User: The target is CowN, the N(2)-fixation sustaining protein of Rhodobium: MDRYVTFKGLDCDGDADRLIARLKELSGRGTGSRWEAYFTDKLAQNARMGQDHLFFVGAHVNTLRSFFEECDDADALELLDHLELNCC

The starting binder is a nanobody: QVQLQESGGGLVQAGGSLRLSCAASGSKFRISAMGWYRQAPGKQRELVAAILSSGYTSYANSVKGRFTISRDNAANTVYLQMNSLKPEDTAVYYCNVDEGYSPDIEYDYWGQGTQVTVSS

Predicted starting complex, target first:
């Protein structure tokens, strides 16, 4: 499938929302880990500044990748790679 | 580890313009986001503008339409063009880079700050 031909099939905001939902799900299970506190704080900062989820993903690609690698979440890593390549 | 060099501040009359620059060096990794924050006396530091390596930008509502953030990825340098300056823009402006693989504090890198003073 040709990415440019399918612009109306590219949903960067929706994909970012899905990644953040997965982030919250996994970090919420994290039993008080430093990752949970870190992402809770960064998401709150993002919201306070009026920045959307797509901006959040682009600004935190490195820590998001490290977190999802630690969680061994291949689907989240694939979604993150997609966002980095096509949206951010 | 990351070193930030800010420049471009100064004194300007209301309605004037200034351009801030911040060069980042020493990064082991690609810098995803660069930004500008400001702090006026007695106030909390606030985000002014941020820009991703892709060129995607975010602005505080108070500066939209007056300030423009840009970056030169090859030089790891971020710029803030400030037009139509108001006395309320008076603050120390800080360059920021958030780079890390850990939730430790060293992921936040800040410049020394550059004073911007807008006289009425």
């Amino acid at each position: 499938m040709d990415r440019y031909v399918t612009f109306k099939g590219l949903d960067c905001d929706g994909d970012a929302d899905r990644l953040i939902a997965r982030l919250k799900e996994l970090s919420g299970r994290g039993t008080g880990s430093r990752w949970e506190a870190y992402f809770t704080d960064k998401l709150a900062q993002n919201a306070r500044m009026g920045q959307d989820h797509l901006f959040f993903v682009g600004a935190h690609v490195n820590t998001l990748r490290s977190f999802f690698e630690e969680c061994d979440d291949a689907d989240a890593l694939e979604l993150l790679d997609h966002l980095e390549l096509n949206c951010c | 580890q990351v070193q930030l060099q800010e420049s471009g501040g100064g004194l300007v009359q209301a309605g004037g313009s200034l351009r801030l620059s911040c060069a980042a060096s020493g990064s082991k990794f690609r810098i995803s986001a660069m930004g500008w924050y400001r702090q006026a006396p007695g106030k909390q530091r606030e985000l002014v503008a941020a820009i991703l390596s892709s060129g995607y930008t975010s602005y505080a509502n108070s500066v939209k339409g007056r300030f423009t953030i840009s970056r030169d990825n090859a030089a790891n340098t971020v710029y803030l063009q400030m037009n139509s300056l108001k006395p309320e823009d008076t603050a120390v402006y800080y360059c920021n880079v958030d780079e890390g693989y850990s939730p430790d504090i060293e992921y936040d890198y800040w410049g020394q700050g550059t004073q911007v003073t807008v006289s009425s």

Where do they meet?

Reply: On a largely helical face of the target that includes W35, Y38, K42, F55, A59 and N62. Numbering is sequential along each chain, without an antibody scheme. All structures and binding outcomes here are computed rather than measured.

User: What do the binder substitutions A50W and D108S do together?

Reply: In CDR2, A50 rests against target F55, while D108 in CDR3 forms a salt bridge with target K42. The pair is computed to be unfavorable, and no reliable pose emerges. Crowding by tryptophan or loss of the charge could be responsible.

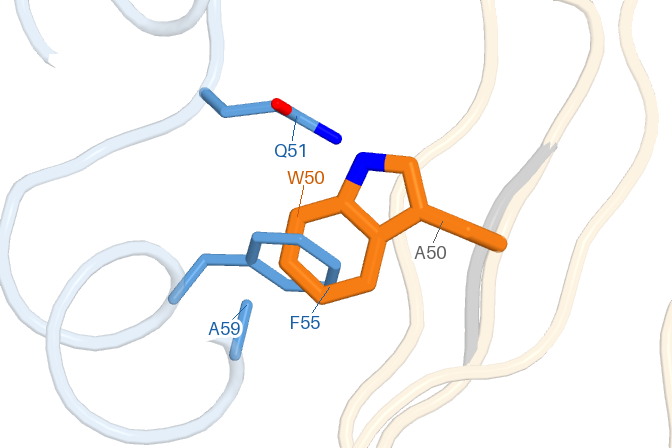
A50W overlaid on the parent pose near target Q51, F55 and A59, with the old side chain gray, the new one orange and target residues blue. Throughout, dashed lines are the polar contacts of just the one model drawn; some don't hold up in repeat predictions, and the text doesn't count them.

User: What about Y101L with P103D?

Reply: Both lie in CDR3, Y101 against target N62 and P103 against R34, W35 and Y38. Predicted affinity is essentially unchanged, so the parent sequence stays. L101 grazes target W35 and S66, and D103 has no lasting partner. New framework contacts with target Q45 and M49 may compensate.

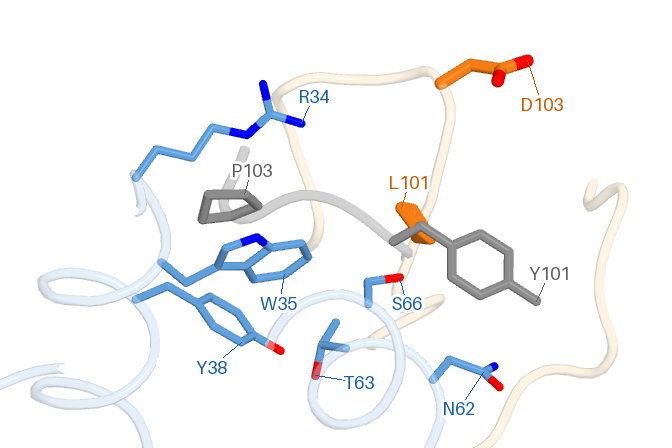
Y101L and P103D near target R34, W35, Y38, N62 and S66.

User: And L52D?

Reply: This CDR2 leucine covers target F55, G58 and A59. Aspartate is disfavored by the calculation and yields no dependable pose. Burying a charge against this nonpolar patch is probably costly.

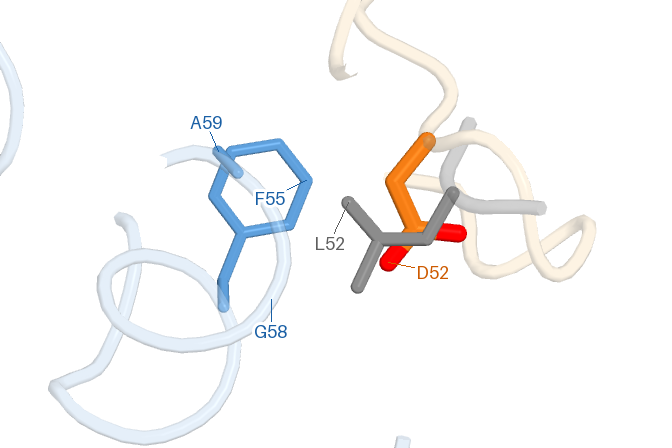
L52D beside target F55, G58 and A59.

User: How does L52N fare?

Reply: It replaces the same leucine on the same patch and is predicted to diminish binding. The pose is again uncertain. Asparagine is neutral, so the likely problem extends beyond charge to losing hydrophobic contact.

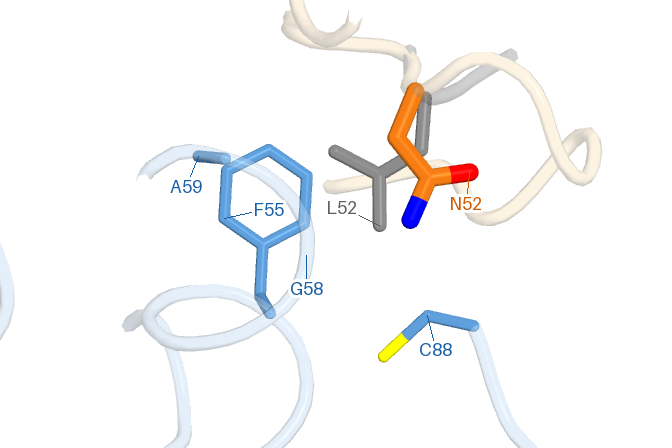
L52N overlaid on the parent pose near target F55, G58 and A59.

User: What happens with G100E and E106L?

Reply: In CDR3, G100 only brushes target N62 and T63, and E106 has no steady partner. Predicted affinity is higher, and this variant becomes the parent sequence. The pose shifts, with E100 lying against target H60 and hydrogen bonding to N62 and the backbone of V61, N62 and T63. Binder S32 also gains a bond to the target's A59 backbone, while L106 makes no stable contact. A carboxylate suits backbone NH groups, making E100 the plausible cause, though neither substitution is tested alone.

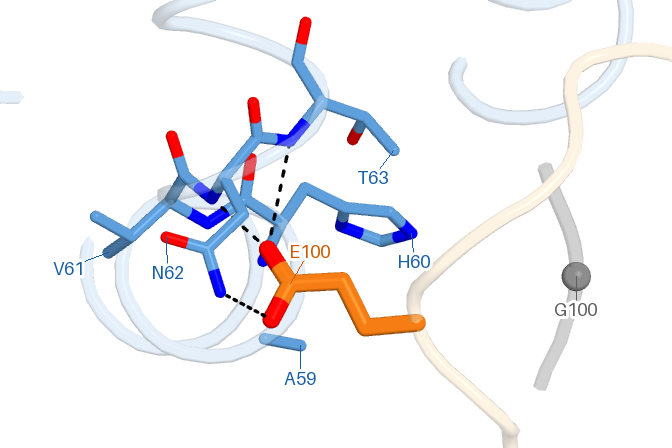
G100E near target H60, V61, N62 and T63, with the old binder overlaid on the new pose.

User: What does D98E do?

Reply: D98, in CDR3, has a salt bridge to target K42 and a hydrogen bond to H60. Lengthening it is computed to be unfavorable. E98 merely skims target A59 and H60, the pose moves, and E100 loses its bonds to the target's V61 and N62 backbone. The charge is the same, so reach seems to matter.

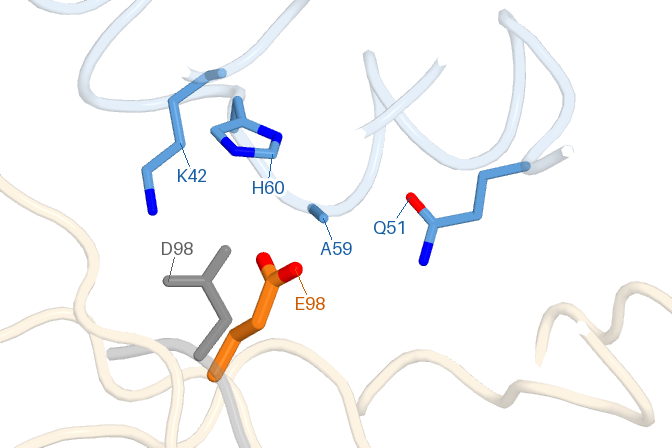
D98E near target K42, A59 and H60.

User: And I105L?

Reply: I105 in CDR3 hardly reaches target Y38. The swap is computed to be neutral and is not kept. Leucine makes the same glancing contact, suggesting little depends on the branching here.

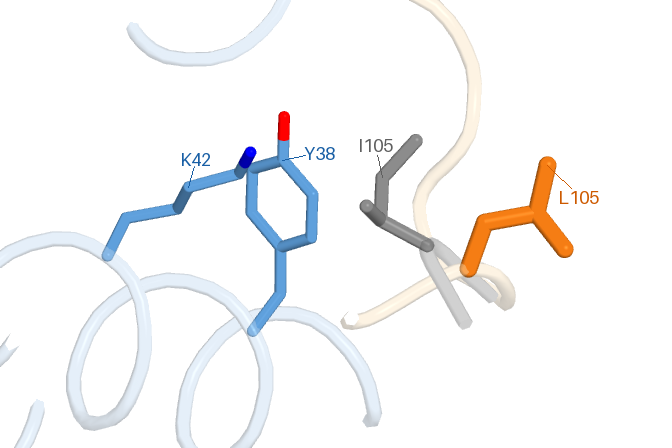
I105L near target Y38 and K42.

User: How about S32W with E100M?

Reply: S32 in CDR1 touches target A59 and bonds to its backbone, while E100 bonds to target residues V61 through T63. Predicted affinity is much lower, with no trustworthy pose. Methionine cannot replace the carboxylate's bonds and tryptophan may not fit, but their effects cannot be separated.

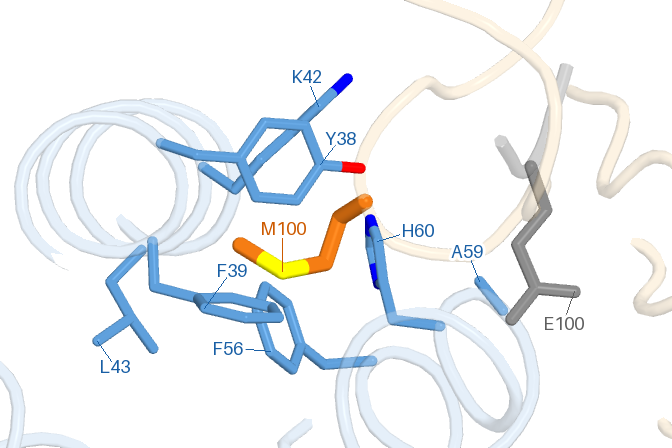
E100M overlaid on the parent pose near target Y38, K42, A59 and H60.

User: What of I51S with E100Y?

Reply: I51 in CDR2 lightly touches target F55, and E100 holds the bonds just described. The combination is strongly disfavored by the calculation, and its pose is unresolved. Tyrosine probably cannot mimic glutamate, though serine could also loosen the nanobody's own packing.

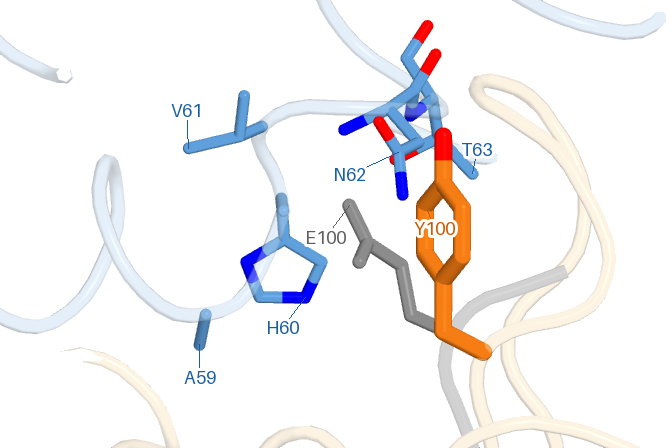
E100Y overlaid on the parent pose near target H60, V61, N62 and T63.

User: What does Y56H change?

Reply: Y56 in CDR2 lies across target L54 and F55. Histidine is predicted to diminish binding. It retains F55 but loses L54, presumably because the smaller, more polar ring covers less hydrophobic surface.

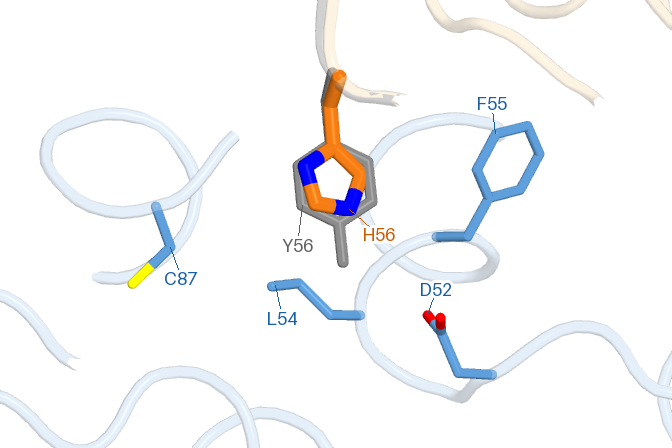
Y56H beside target L54 and F55.

User: And R30S with P103V?

Reply: R30 in CDR1 grazes target N62, and P103 sits against R34 and W35. Predicted affinity stays about level, and the parent sequence is retained. S30 has no steady contact, while V103 moves onto target Y38, perhaps trading one modest contact for another.

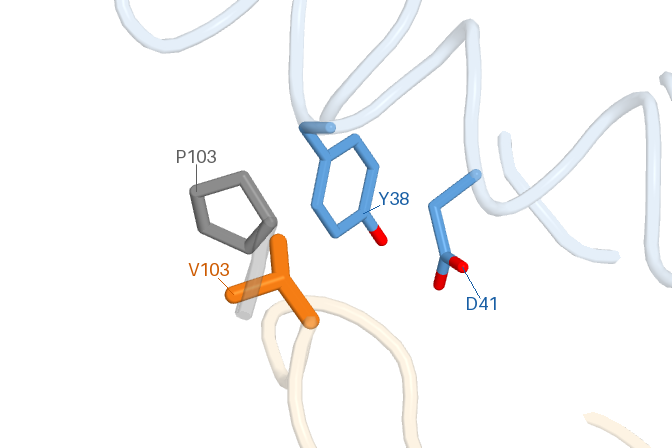
P103V near target Y38 and D41, with the old binder overlaid on the new pose.

User: How do Y56I and D108Q fare?

Reply: Y56 covers target L54 and F55, whereas D108 at this stage only skims K42 and Q45. Together they are computed to be highly unfavorable, without a credible pose. Losing the broad ring would fit the histidine result, but removing the charge may also contribute.

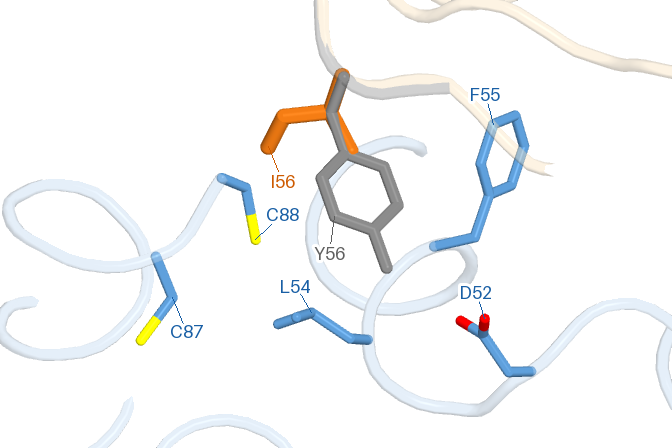
Y56I overlaid on the parent pose near target L54, F55 and C88.

User: What about I51Y with S102L?

Reply: I51 has marginal contact with target F55, and S102 in CDR3 has no regular partner. The calculation heavily disfavors the pair and gives no firm pose. The old contacts do not explain this; the larger side chains might distort the binder's loops.

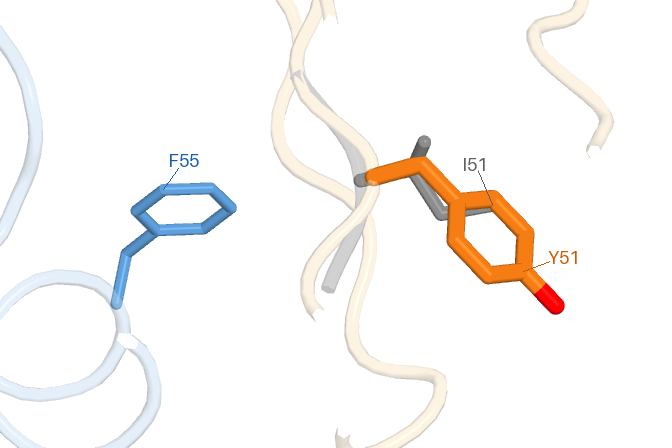
I51Y overlaid on the parent pose near target F55.

User: What does L52D do in the current parent sequence?

Reply: L52 still covers target F55, G58 and A59. Predicted affinity is far lower, and no convincing pose forms. The E100 bonds apparently cannot offset a charge on this patch.

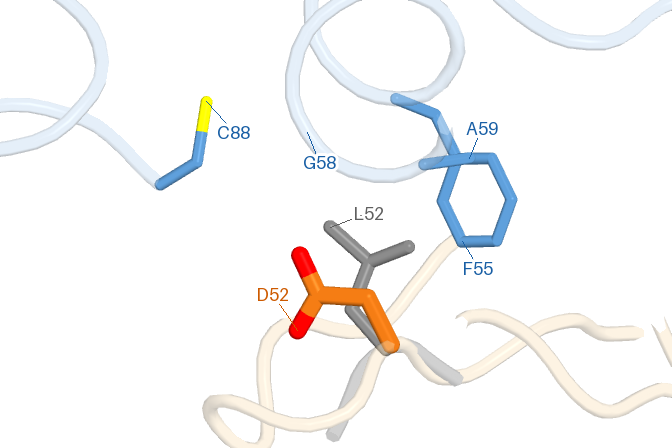
L52D overlaid on the parent pose near target F55, G58 and A59.

User: And D104H?

Reply: D104 in CDR3 initially pairs with target R34, but has no steady contact in this parent sequence. Histidine is predicted to boost binding greatly and is carried forward. Its ring rests on target W35, and its backbone bonds to R34. The binder's P103 and L106 backbones gain bonds to target S66 and Y38 respectively, and binder S58 bonds to target Q51, although D98 loses its salt bridge and E100 its bond to target V61. Replacing an idle charge with a ring probably helps seat the loop.

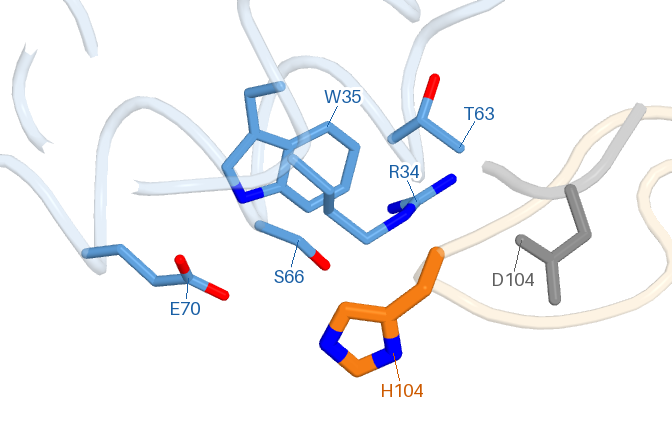
D104H near target R34, W35 and S66, with the old binder overlaid on the new pose.

User: What follows from S102T with P103Y?

Reply: S102 brushes target T63, and the P103 backbone bonds to target S66. The pair is predicted to diminish binding sharply. T102 has no stable contact, and Y103 only grazes target R34 and W35. H104 leaves target W35 and E100 loses its bond to the N62 backbone, suggesting a reshaped loop.

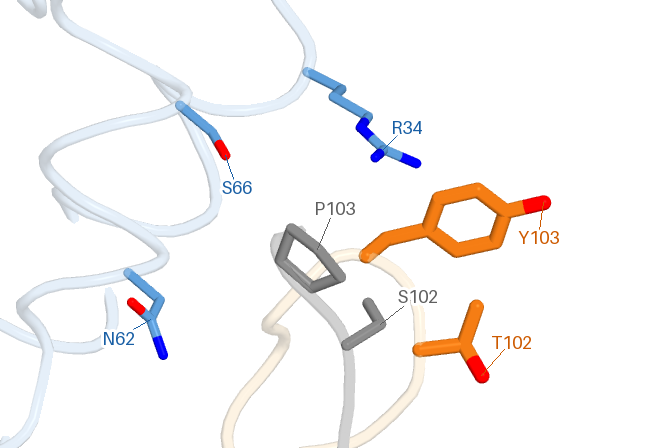
S102T and P103Y near target R34, N62 and S66.

User: And S102G with D108A?

Reply: S102 lightly touches target T63, while D108 now has a salt bridge to K42 and a hydrogen bond to Q45. Predicted affinity is much lower. Neither new residue keeps a steady contact, and H104 and E100 suffer the same losses as in the previous variant. The missing charge, added flexibility or both may be responsible.

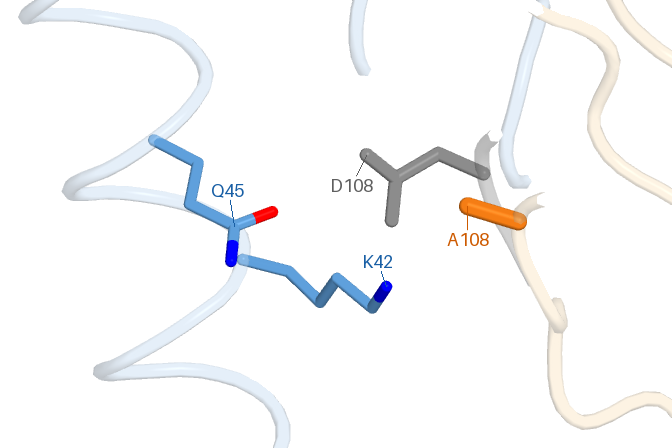
D108A near target K42 and Q45.

User: Which design is best overall, and what does this target want?

Reply: The best carries G100E, D104H and E106L. Its predicted affinity is far higher than the starting binder's, and its interface is modelled with confidence: QVQLQESGGGLVQAGGSLRLSCAASGSKFRISAMGWYRQAPGKQRELVAAILSSGYTSYANSVKGRFTISRDNAANTVYLQMNSLKPEDTAVYYCNVDEEYSPHILYDYWGQGTQVTVSS

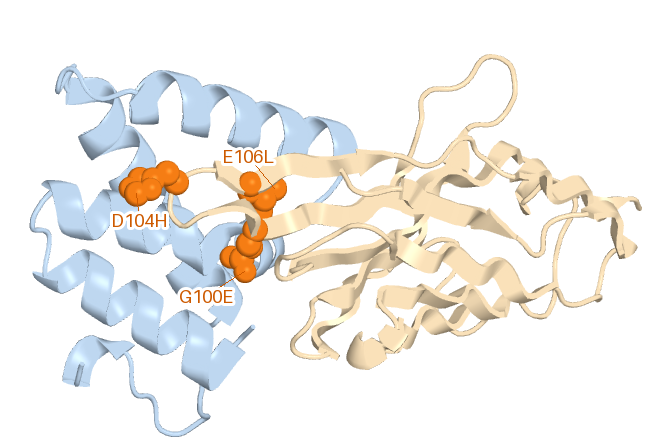
The final complex, with the target pale blue, the binder pale orange and side chains that differ from the start as orange spheres.

The predictions favor nonpolar cover for the target's L54, F55, G58 and A59, supplied by leucine at binder position 52 and tyrosine at 56, with small A33 and A50 alongside. In CDR3 they favor histidine at 104 against target W35. Glutamate at 100 for the backbone around target N62 and aspartate at 108 for K42 and Q45 also appear useful, though that evidence comes from paired substitutions. Binder S32 bonds to target A59, and the framework meets target M49 and Q51.

The calculations argue against small polar or charged residues at binder position 52, histidine at 56 and a longer acid at 98. More tentatively, they discourage bulk at 32 and 50 and changes at 51 or 102. Position 103 tolerates some substitutions before H104 is present, but that freedom may not survive once the loop is seated.